The target was the HTH-type transcriptional regulator SinR from Pseudomonadota.

Target sequence: MKISRMKSLTKKFGHRIKYLRTMRGYSQEQFAEKCGFARTYMSRIETGGANPSLIALEVLATALEVSLSQLLNFEEKDSESKP

Starting nanobody, numbered sequentially along the chain: QVQLVESGGGSVQAGGSLRLSCAASGNISKYALVGWFRQAPGKEREGVAALYTRIRLTYYADSVKGRFTVSLDNAKNTVYLQMNSLKPEDTALYYCAAISFGDFDTDDLVGGMNYWGQGTQVTVSA

Every structure and outcome described here came from computational prediction, and no binding was measured.

The first step made two replacements in the nanobody, Y59->F + L109->E. In CDR2, Y59 lay against target I55 and E58 and hydrogen-bonded to the latter, while L109 in CDR3 also touched target I55. The pair came out behind in the prediction, so the starting design remained the parent. The variant could not be placed reliably. Losing the tyrosine hydroxyl or putting a charge beside a nonpolar side chain could each have been responsible.

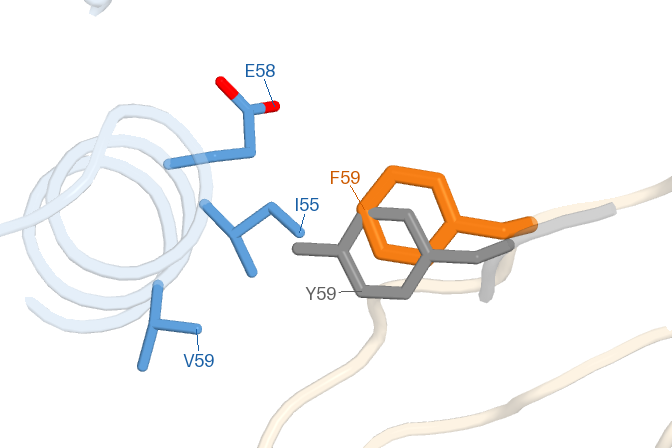
Y59->F near target I55, E58 and V59, with the old side chain gray, the new one orange and target residues blue. Here and below, any dashes link polar atoms that lie close in one sampled model; the text goes by what most predictions agree on, which may be fewer bonds.

Step two, Y31->L, changed a CDR1 residue that had no consistent contact with the target. Computed binding went down, and the binding geometry became uncertain. The contacts did not explain this, though the ring may have supported the nanobody's own loops.

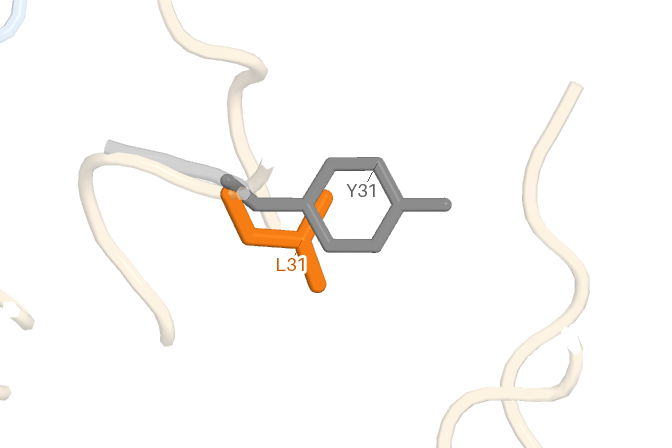
Y31->L, with no target residue near enough to show.

Next came G102->I + F104->E in CDR3. G102 made a backbone hydrogen bond with target G36, while F104 rested on target F37 and A56 and bonded through its backbone to Y41 and S53. The modelled interface improved, and this variant became the parent. I102 paired its backbone with those of target G36 and A38 and leaned on F37, whereas E104 only grazed Y41. Nearby, binder D105 gained contact with target N51, F101 left target F37, and D103 lost its packing on target Y41 and its salt bridge to R44. Isoleucine may have taken over the job of covering F37, but neither replacement was tested alone.

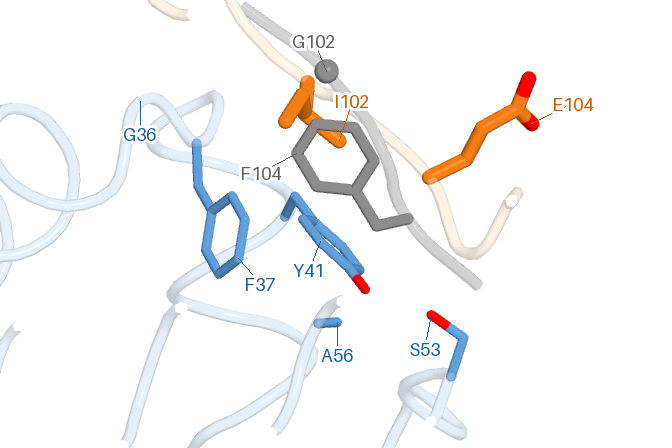
G102->I + F104->E with target G36, F37, Y41, S53 and A56.

Step four was R54->F in CDR2, where the arginine lay along target E33 and hydrogen-bonded to its backbone. The replacement was computed to be strongly unfavorable. No dependable complex emerged, plausibly because a phenyl ring offers neither a hydrogen bond donor nor a positive charge to this acidic spot.

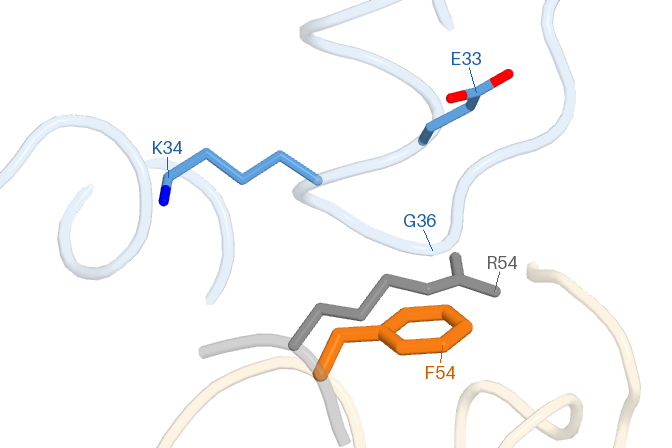
R54->F beside target E33, K34 and G36.

R54->Y then put tyrosine in place of the same contact with target E33. It came out far behind the parent in the prediction, with no settled placement. A hydroxyl on a rigid ring apparently could not stand in for arginine's reach and charge.

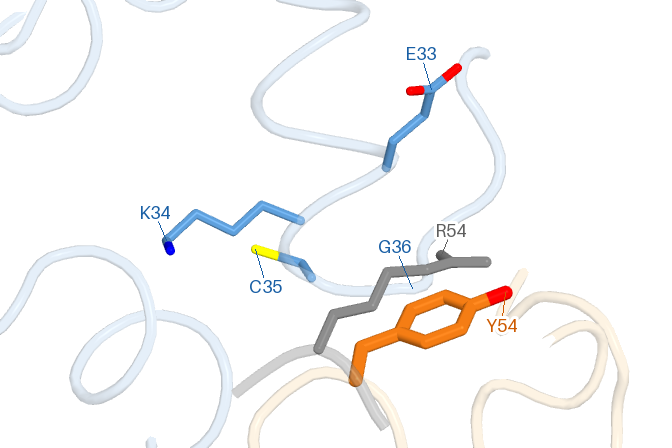
R54->Y beside target E33, K34, C35 and G36.

In step six, L57->P altered a CDR2 leucine that sat against target E58 and V59. The change was expected to reduce affinity. The variant's position was left in doubt; proline probably covered less of the target helix and may have distorted the binder's backbone.

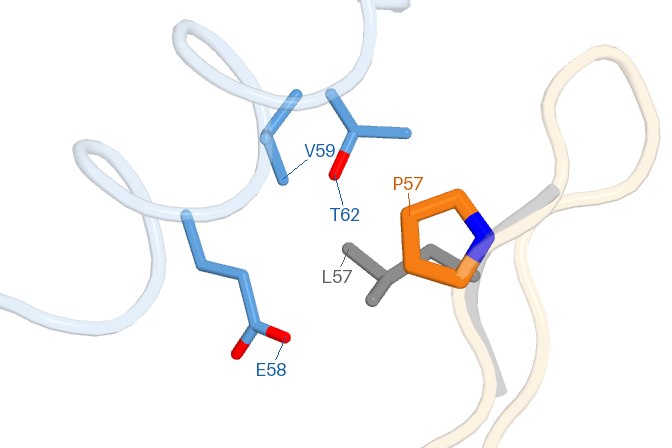
L57->P with target E58, V59 and T62.

Binder I55, also in CDR2, nestled among target K34, V59, T62 and A63, and step seven tried I55->D. Computed binding fell sharply, and no trustworthy arrangement was found. This largely nonpolar patch would likely do little to repay the cost of stripping water from a charged group.

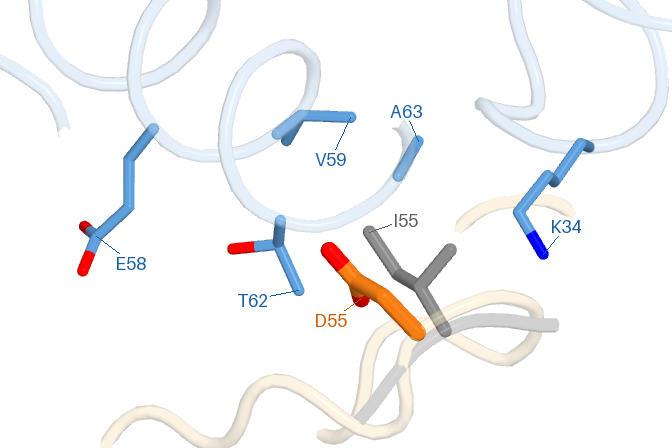
Binder I55->D, laid onto the parent's pose, with target K34, E58, V59, T62 and A63.

Step eight, F101->L, changed a CDR3 residue that rested on target A38. The prediction put the variant about level with the parent, which was retained. Leucine still touched A38, although binder R54 no longer packed against target E33. The aromatic ring seemed dispensable here.

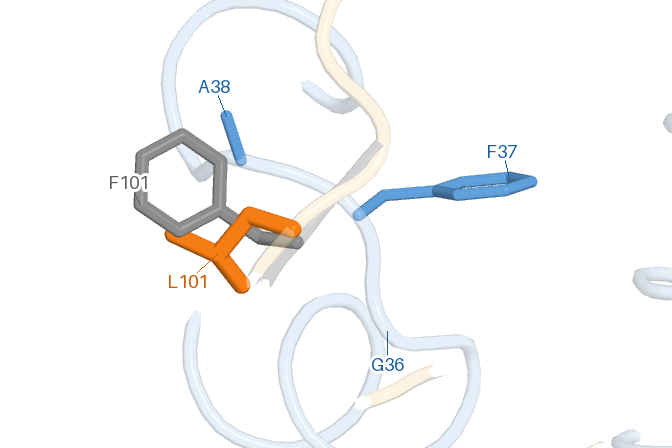
F101->L near target G36, F37 and A38.

Step nine combined Y52->I + I55->R in CDR2. Y52 touched target V59, part of the patch occupied by binder I55. The modelled interface deteriorated badly, leaving no credible contacts to inspect. A charge in that patch was again a likely cause, though losing the tyrosine ring may have contributed.

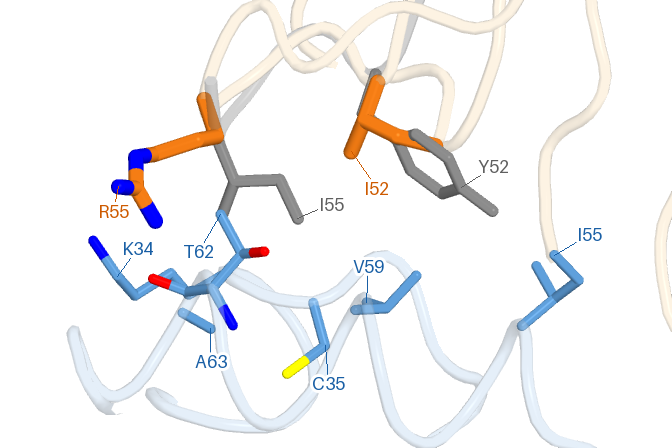
Binder Y52->I + I55->R, laid onto the parent's pose, with target K34, C35, I55, V59, T62 and A63.

I55->K followed on its own, replacing the binder's contact with target K34, V59, T62 and A63. It was expected to reduce affinity greatly, and the complex was poorly defined. Since both signs of charge had fared badly, the loss of a compact hydrophobic side chain was a better explanation than repulsion from target K34 alone.

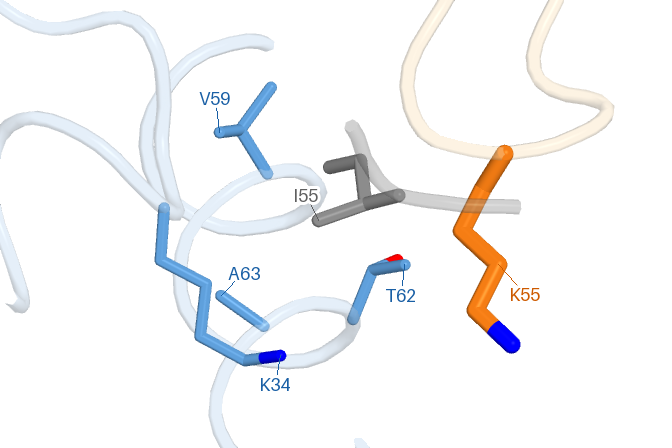
Binder I55->K among target K34, V59, T62 and A63.

Step eleven made I102->P + E104->K in CDR3. I102 bonded to the backbone of target G36 and A38 and covered F37, while E104 brushed target Y41. Computed binding dropped steeply, and the nanobody had no clear position on the target. Proline lacks the amide hydrogen used in backbone pairing, and lysine may have been repelled by target R44, but their effects could not be separated.

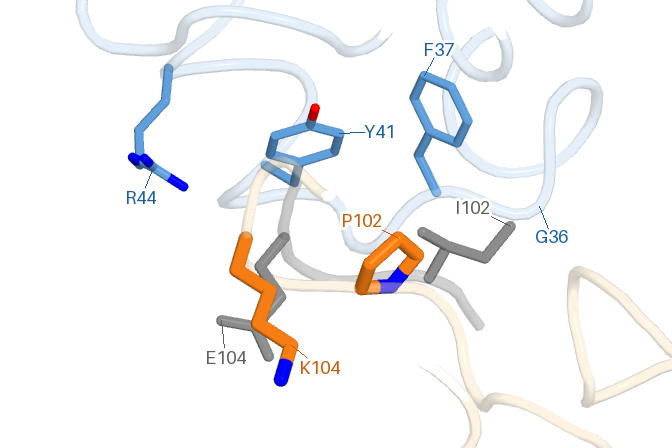
I102->P + E104->K with target G36, F37, Y41 and R44.

R56->L + D107->T spanned two loops. R56 in CDR2 skimmed target T62, and D107 in CDR3 hydrogen-bonded to target S53 and touched target I55. Computed binding hardly moved, and the parent stayed. L56 still skimmed T62, but T107 made no lasting contact, and binder D105 let go of target Y41 and N51. Those contacts perhaps mattered little in this parent, unless the two replacements offset each other.

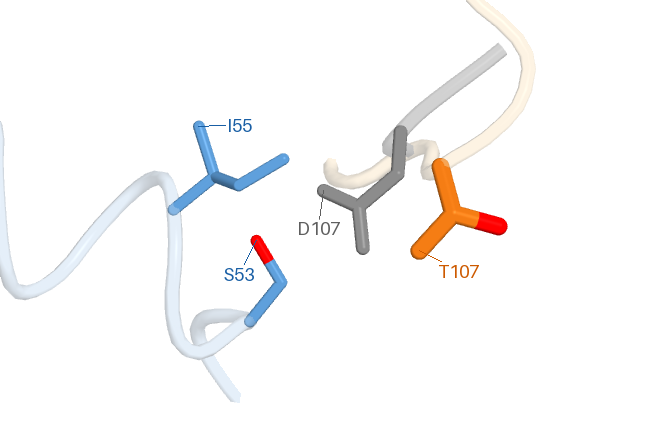
D107->T near target S53 and I55.

Step thirteen, R54->P + I102->F, changed both the CDR2 contact with target E33 and the CDR3 contact with target G36, F37 and A38. The combination was computed to be highly unfavorable and gave no reliable geometry. Losing arginine might have sufficed, as in earlier steps, so the effect of the larger ring at 102 remained unknown.

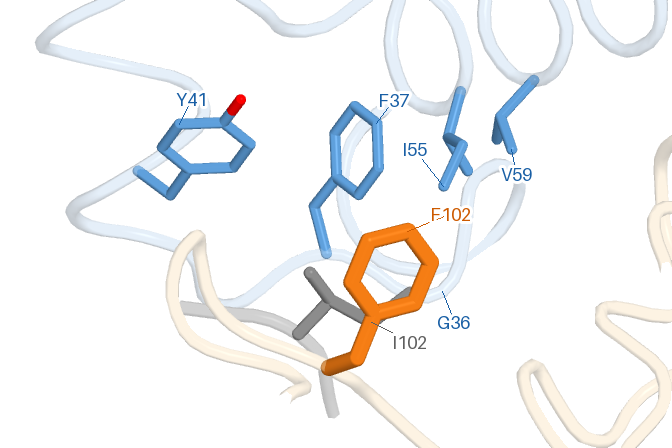
I102->F with target G36, F37, Y41, I55 and V59.

F101->G then removed the CDR3 side chain that lay on target A38. The predicted outcome was essentially unchanged, and the replacement was not kept. Glycine made only glancing contact with target G36, suggesting that the phenylalanine's packing had contributed little.

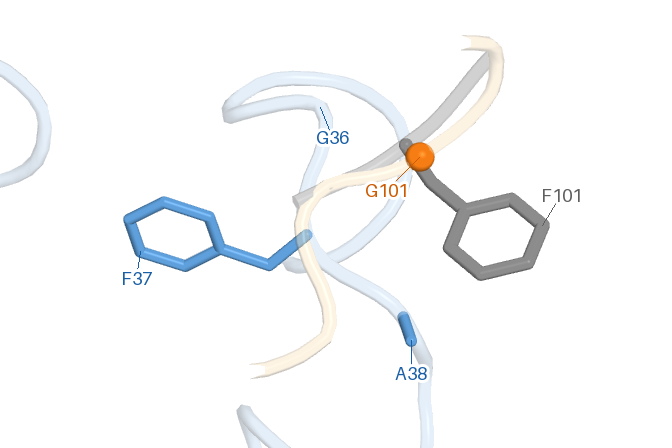
F101->G near target G36, F37 and A38.

Step fifteen applied I102->R + E104->M to the CDR3 residues that covered target F37 and brushed Y41. This variant came out well behind in the prediction, by a large margin, and could not be positioned with any certainty. Arginine may have suited the nonpolar surface of F37 poorly, though removing the acid at 104 could also have mattered.

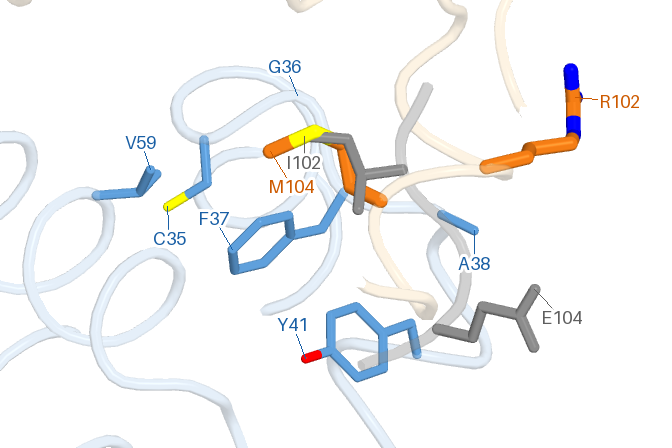
I102->R + E104->M, laid onto the parent's pose, with target C35, G36, F37, A38, Y41 and V59.

F101->R placed a charged side chain where phenylalanine touched target A38. Computed binding went up, and the variant became the parent. R101 kept the A38 contact, while binder D105 moved from target Y41 and N51 to pack against and hydrogen-bond with S53. Because leucine and glycine had been neutral, the gain probably came from arginine's polarity or a shift in the loop, more than from packing at 101.

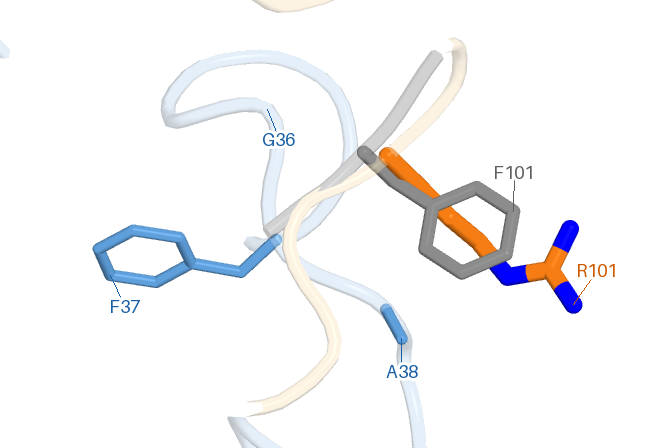
F101->R near target G36, F37 and A38.

Step seventeen was D103->S, at a CDR3 residue whose backbone hydrogen-bonded to target R44. The replacement was expected to enhance affinity and was carried forward. S103 only grazed target Y41, and binder D105 lost its hold on target S53, but binder E104 now formed a salt bridge with R44 and lay against target Y41 and A50. Removing one of several adjacent acids may have freed its neighbor to pair with the arginine.

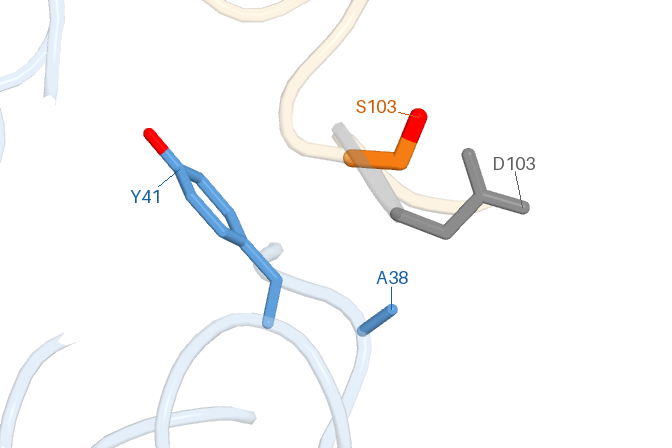
D103->S with target A38 and Y41.

T106->L changed a CDR3 threonine that had no persistent target contact in this parent. The modelled interface deteriorated severely. L106 scarcely reached target S53, and although binder D105 gained a hydrogen bond to target Y41, E104 lost its salt bridge to target R44 and its packing on Y41 and A50. Threonine had probably helped shape the loop that presented E104.

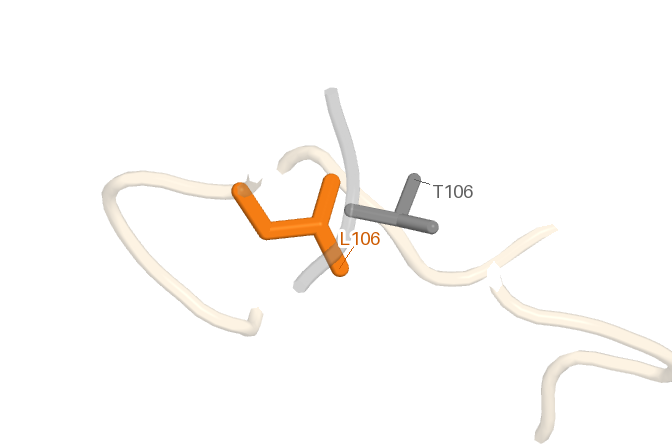
T106->L, with no target residue near enough to show.

The best design was therefore the one from step seventeen, carrying F101->R + G102->I + D103->S + F104->E. It came out far ahead of the start in the prediction, with a confidently modelled interface.

Final nanobody: QVQLVESGGGSVQAGGSLRLSCAASGNISKYALVGWFRQAPGKEREGVAALYTRIRLTYYADSVKGRFTVSLDNAKNTVYLQMNSLKPEDTALYYCAAISRISEDTDDLVGGMNYWGQGTQVTVSA

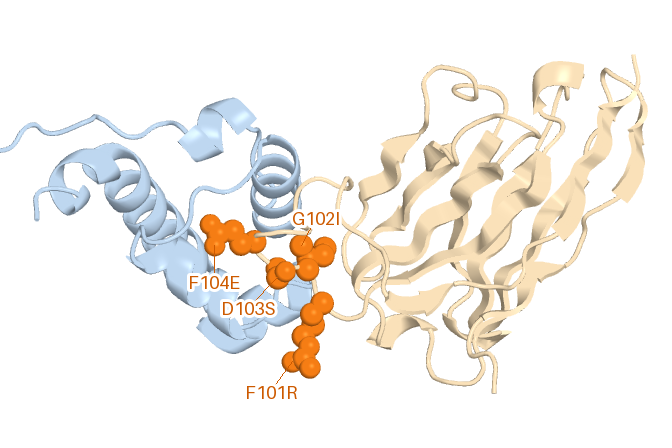
The final complex, with the target pale blue, the binder pale orange and side chains that differ from the start as orange spheres.

Against SinR, the predictions favored keeping CDR2's contacts intact: hydrophobic binder I55 among target K34, V59, T62 and A63, with Y52 and L57 covering target V59, R54 bonding to the backbone of target E33, and Y59 bonding to target E58. In CDR3, they favored a nonpolar residue at 102 that could cover target F37 while pairing with the adjacent backbone, arginine at 101, and a small neutral serine at 103 beside a glutamate at 104 that reached target R44. Binder L109 covered target I55, and D107 ended up hydrogen-bonded to target Y41, S53 and A56, although an earlier parent had tolerated its loss. The predictions disfavored charge at binder position 55, aromatic rings at 54, and every variant that put proline at a contact. They also disfavored leucine at 31 and 106, a warning that residues with little target contact were not necessarily free to change.